The target is RNA 2',3'-cyclic phosphodiesterase from Magnetobacterium.

Target sequence: MKTRAFIAVNIVEPVRLEIDSVIAPMRQTYRGVKWVKRENLHLTLKFLGDVDQGQIRRVEFALQGVCDLHRPFDVVLRAVGGFPNLKQPKVLWIGLENDTNLQRLHRDIDAALSDVGFTREDKPFSAHLTIGRLRDGDNSTNLAEKLTPLKTKNFGLSPVSAIALLSSRLKQGGPIYSVIREFPLSG

Starting minibinder sequence: MKTFEEYADLLNKAKNKEEAKKIAKELEKDYPEAIKFLDKILSFEEDEAIYHLMKAYGKLLDKYPEEEVDKLIIALYGFVAGSKDGIKKYIDN

All structures and binding outcomes here are computed predictions, and none comes from an experiment.

## Step 1: Tyr51Leu and Met54Ile

Both swaps fall in binder helix 4. Tyr51 lies against target Thr44 and Phe47 and hydrogen-bonds to Glu121 and the Leu45 backbone, while Met54 touches target Phe83 and His128. Predicted binding is sharply reduced, and the starting design remains the parent sequence. No reliable complex emerges; lost hydrogen bonds or isoleucine's β-branching, awkward in a helix, may contribute.

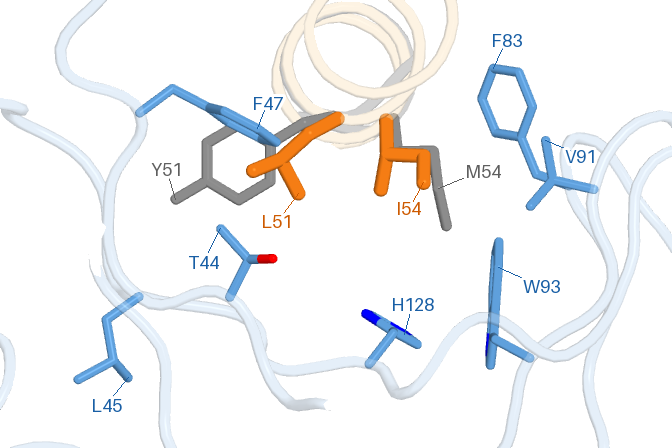
Tyr51Leu and Met54Ile near target Thr44, Phe47 and Phe83, with old side chains gray, new ones orange and target residues blue. Only one of the repeated predictions is pictured each time, with dashes for its possible hydrogen bonds; the text follows the consensus of the predictions, so the two can differ.

## Step 2: Met54Val and Ile74Val

Valine replaces both Met54, beside target Phe83 and His128, and helix 5's Ile74, which touches target Pro84 and Gln88. The predicted effect is negative. The binder's placement becomes uncertain, perhaps again because of β-branching at position 54.

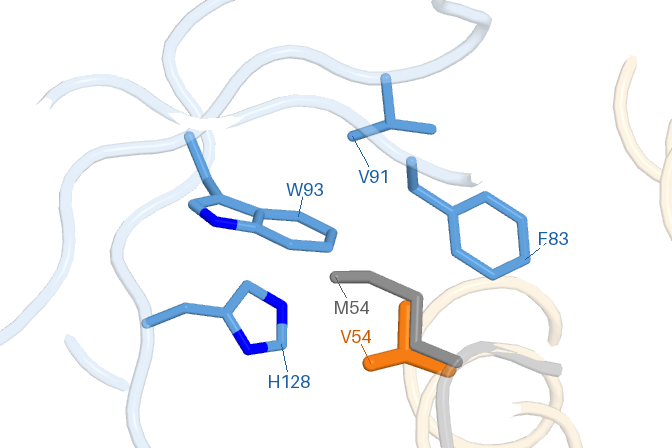
Met54Val with target Phe83, Val91, Trp93 and His128.

## Step 3: Tyr77Phe and Val80Gly

In helix 5, Tyr77 rests on target Lys90 and hydrogen-bonds to the Lys90 and Leu134 backbones; binder Val80 has no lasting contact. The pair is predicted to weaken binding. No dependable structure results, but losing the hydroxyl or loosening the helix with glycine could be responsible.

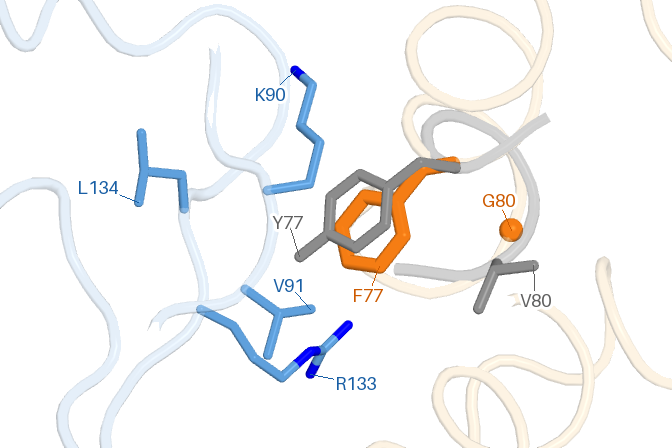
Tyr77Phe and Val80Gly with target Lys90 and Leu134.

## Step 4: Tyr51Phe and Ile74Glu

This step removes the hydroxyl linking Tyr51 to target Leu45 and Glu121, and puts a charge where Ile74 meets target Pro84 and Gln88. Predicted binding is reduced. With no settled arrangement to inspect, the missing hydrogen bonds and the cost of burying a carboxylate both remain plausible causes.

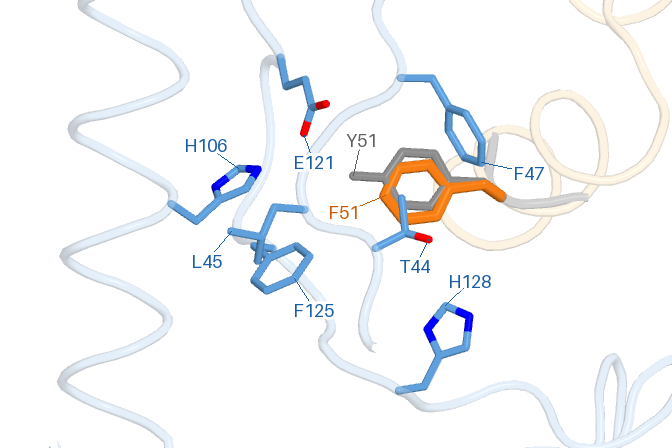
Tyr51Phe among target Thr44, Leu45, Phe47 and Glu121.

## Step 5: His52Asp and Tyr57Ile

In helix 4, His52 has no regular partner, whereas Tyr57 covers target Phe83 and Pro84 and hydrogen-bonds to the latter's backbone. The swaps are predicted to destabilize the complex greatly. The new contacts are uncertain, though isoleucine's lack of both ring and hydroxyl may matter.

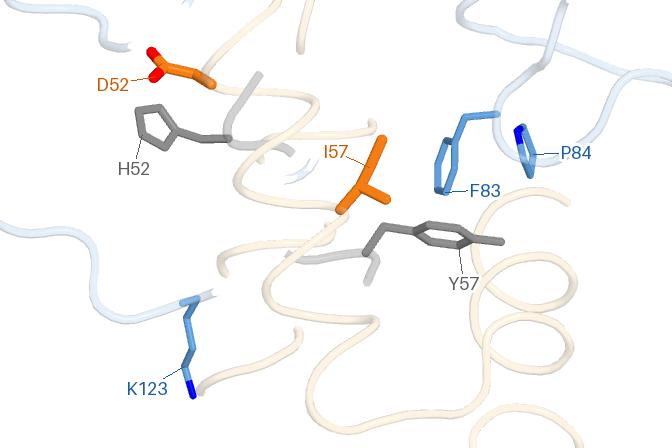
His52Asp and Tyr57Ile with target Phe83, Pro84 and Lys123.

## Step 6: Glu45Gln and Ile50Trp

Binder loop residue Glu45 forms a salt bridge with target Arg4, and Ile50, in helix 4, touches target Val91 and Arg133. The predicted effect is negative. Gln45 now meets target Leu170, while Trp50 contacts target Phe83 and Val91 and hydrogen-bonds to His128. The binder shifts, and its Leu53 and Met54 leave target Phe83, suggesting that the bulky indole gains contacts at its neighbors' expense.

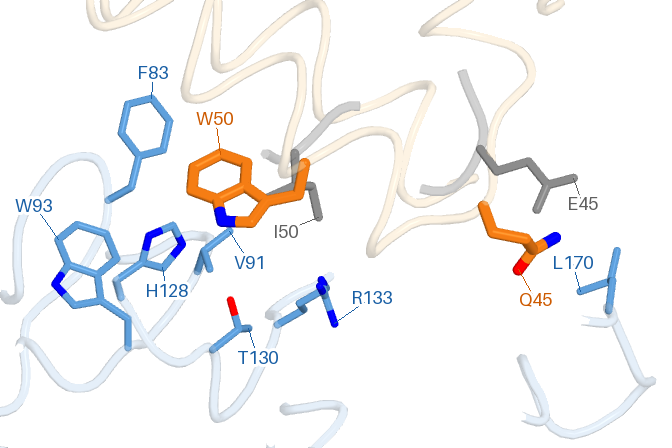
Glu45Gln and Ile50Trp with target Phe83, Val91, His128 and Leu170.

## Step 7: His52Leu and Ile74Met

Leucine replaces the unengaged His52, and methionine takes Ile74's place against target Pro84 and Gln88. Predicted binding is greatly reduced. No trustworthy complex is available to explain why.

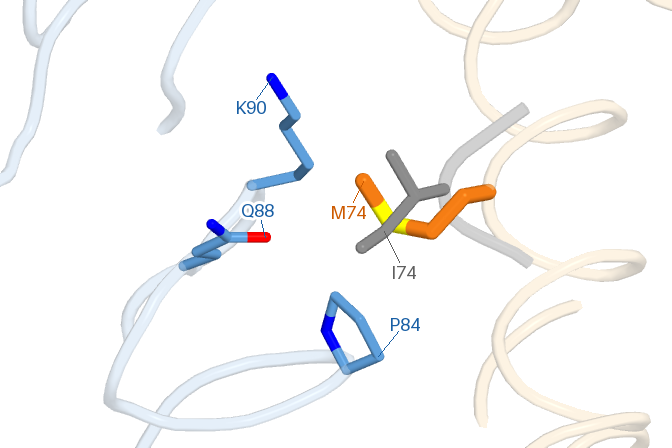
Ile74Met beside target Pro84, Gln88 and Lys90.

## Step 8: Tyr77Trp and Gly78Lys

Tyr77 hydrogen-bonds to the target backbone at Lys90 and Leu134, and its neighbor Gly78 only grazes target Asp136. Predicted binding is improved, so both swaps enter the parent sequence. Trp77 keeps the Leu134 bond and spreads across target Phe83, Lys90, Val91 and Arg135, while Lys78 reaches target Asp136. A larger ring that still donates a hydrogen bond may help, as may a positive charge near the aspartate.

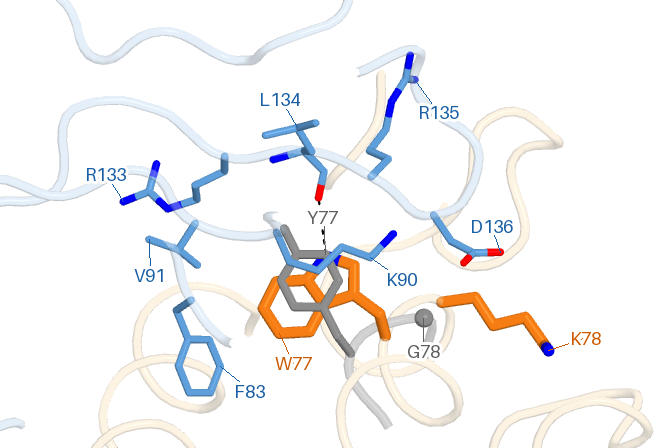
Tyr77Trp and Gly78Lys with target Phe83, Lys90, Leu134 and Asp136.

## Step 9: Asp62Glu and Ala81Gly

Asp62 in helix 4 has no persistent contact; Ala81, in a binder loop, brushes target Lys34, Leu134 and Arg135. This step is predicted to weaken binding. Neither new residue engages the target, and Trp77 loses target Arg135, possibly because glycine loosens the loop.

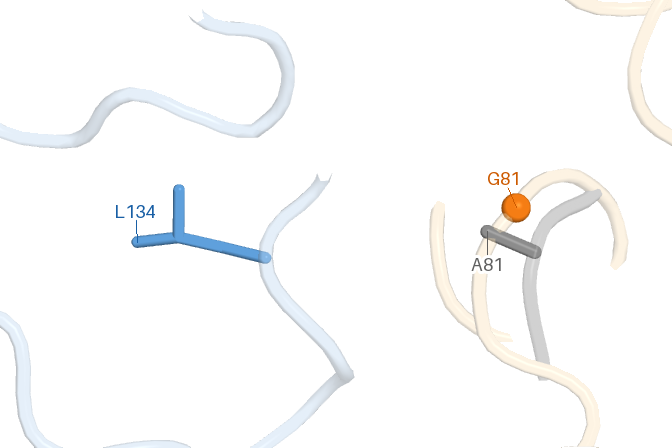
Ala81Gly beside target Leu134.

## Step 10: Ala49Pro and Ile74Asn

Ala49, just before helix 4, has no stable partner, while Ile74 now leans on target Pro84, Gln88 and Lys90. The predicted effect is strongly positive, and both swaps are carried forward. The binder repositions, with Pro49 against target Thr44 and Phe47 and Asn74 hydrogen-bonded to target Gln88 and Lys90. Proline may stiffen the loop, and a small amide seems to suit those polar partners, but the two contributions cannot be separated.

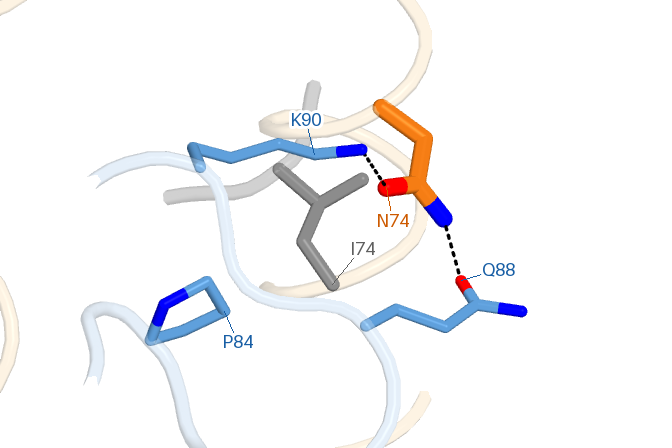
Ile74Asn with target Pro84, Gln88 and Lys90.

## Step 11: Glu48Asp

Binder loop residue Glu48 forms a salt bridge with target Arg4, touches Phe47 and hydrogen-bonds through its own backbone to Arg133. Shortening it is predicted to destabilize the complex severely. The binder has no convincing placement afterward. Since the charge is preserved, side-chain reach or loop geometry probably matters.

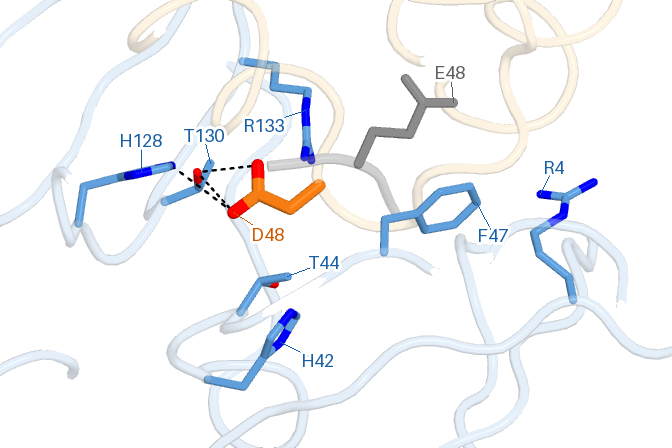
Glu48Asp with target Arg4, Phe47 and Arg133.

## Step 12: Leu53Met and Asp70Gly

Leu53 in helix 4 touches target Phe83; Asp70 in helix 5 touches target Pro84 and hydrogen-bonds to Asn85. Predicted binding is essentially unchanged, and the parent sequence stays. Met53 keeps the contact with Phe83, while Gly70 makes none, suggesting that Asp70's interactions are dispensable here.

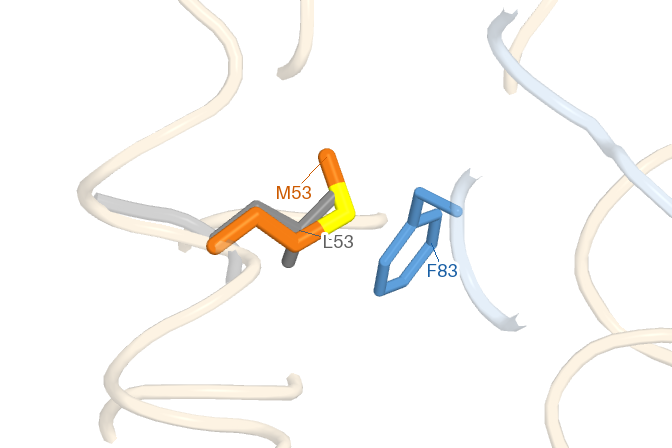
Leu53Met against target Phe83.

## Step 13: Met54Glu

Met54 now sits against target Phe83 and Trp93. The swap is predicted to strengthen binding and joins the parent sequence. Glu54 retains only the Phe83 contact, but the binder shifts, bringing Ile41 onto target Lys90 and Phe44 onto target Val91, with a backbone hydrogen bond to Arg133. Glutamate forms no salt bridge, so the benefit probably comes through this rearrangement.

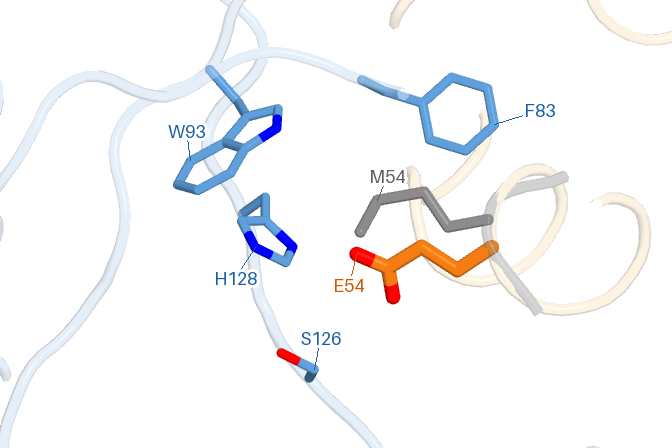
Met54Glu with target Phe83, Trp93, Ser126 and His128.

## Step 14: Ile50Gln and His52Asn

Ile50 nestles among target Val91, Trp93, His128 and Thr130. His52 by now touches target Phe47 and hydrogen-bonds to Glu121. Predicted binding is sharply reduced. Gln50 retains only target Trp93 and His128, and Asn52 scarcely reaches target Phe47. Placing an amide in a largely nonpolar pocket and losing the hydrogen bond may both be costly.

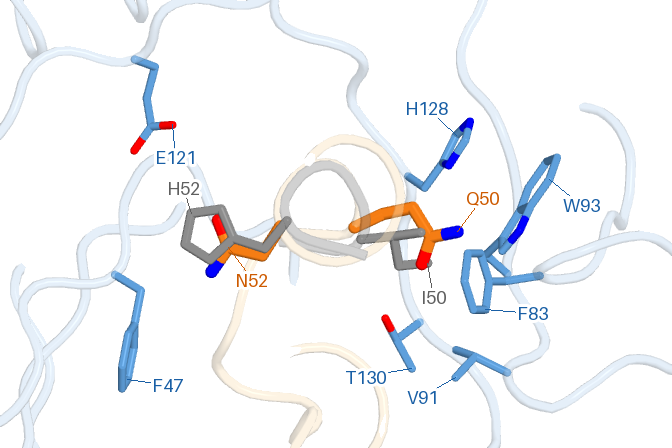
Ile50Gln and His52Asn with target Phe47, Trp93, Glu121 and His128.

## Step 15: Lys21Leu and Tyr51Ser

Lys21 in helix 2 has no sustained contact; Tyr51 now rests on target Glu121 and hydrogen-bonds to the Asp122 backbone. Predicted binding is about unchanged, and neither swap is kept. Neither replacement holds on to the target. Tyr51 may matter less now that it has left its original site by target Thr44 and Phe47.

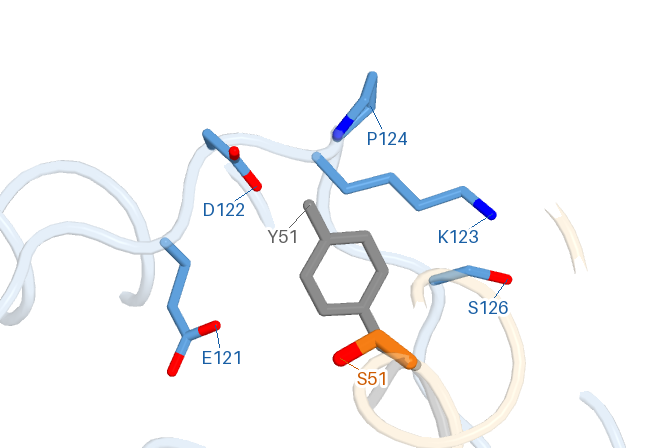
Tyr51Ser near target Glu121 and Asp122.

## Step 16: Glu45Phe and Asn74Gly

Glu45 now only skims target Arg4 and Arg133, while Asn74 hydrogen-bonds to target Gln88 and Lys90. The predicted effect is strongly negative. Phe45 and Gly74 make only faint contact with target Arg133 and Lys90, respectively, and the binder moves, losing interactions made by its Phe37, Ile41 and Phe44. Removing the amide's hydrogen bonds is a plausible cause, although the phenylalanine may contribute.

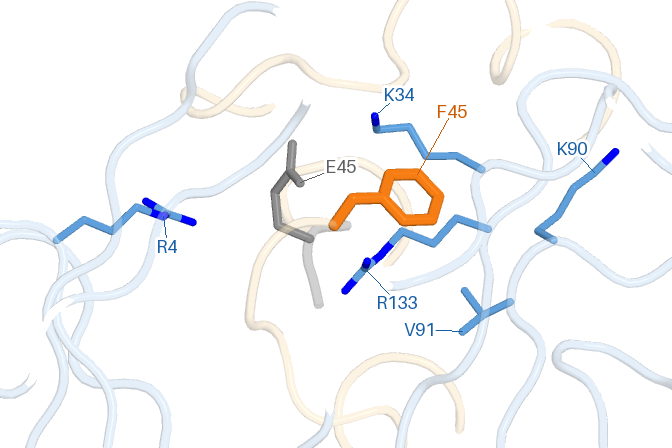
Glu45Phe with target Arg4 and Arg133.

## What the predictions favor

The best design comes from step 13 and carries Ala49Pro, Met54Glu, Ile74Asn, Tyr77Trp and Gly78Lys. Its predicted binding is greatly improved over the start, and its interface is modelled with confidence.

Final sequence: MKTFEEYADLLNKAKNKEEAKKIAKELEKDYPEAIKFLDKILSFEEDEPIYHLEKAYGKLLDKYPEEEVDKLINALWKFVAGSKDGIKKYIDN

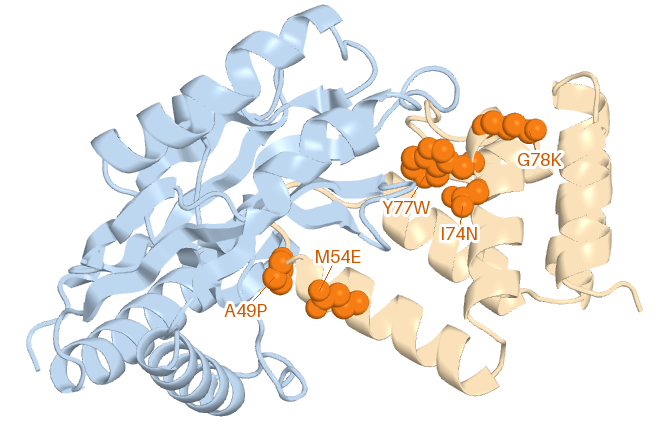
The final complex, with the target pale blue, the binder pale orange and side chains that differ from the start as orange spheres.

The predictions favor an acidic binder loop at positions 46 to 48, with Asp47 paired to target Arg4 and the full length of Glu48 beside target Phe47. Next come proline at 49 against target Thr44, a medium-sized hydrophobic residue at 50 by target Val91 and Trp93, and histidine at 52 reaching target Glu121.

Target Phe83 gathers binder Phe37, Ile41, Leu53 and Tyr57, with glutamate preferred over methionine at neighboring position 54. In helix 5, the favored residues are asparagine at 74, bonding to target Gln88 and Lys90, and tryptophan at 77, against target Lys90 and Leu134. Binder positions 51 and 70 appear tolerant in the later designs.

The predictions most directly disfavor shortening Glu48. Paired swaps, which leave individual causes uncertain, also argue against a bulky or polar residue at 50, replacing His52, β-branching at 54 or 57, and glycine at 74, 80 or 81.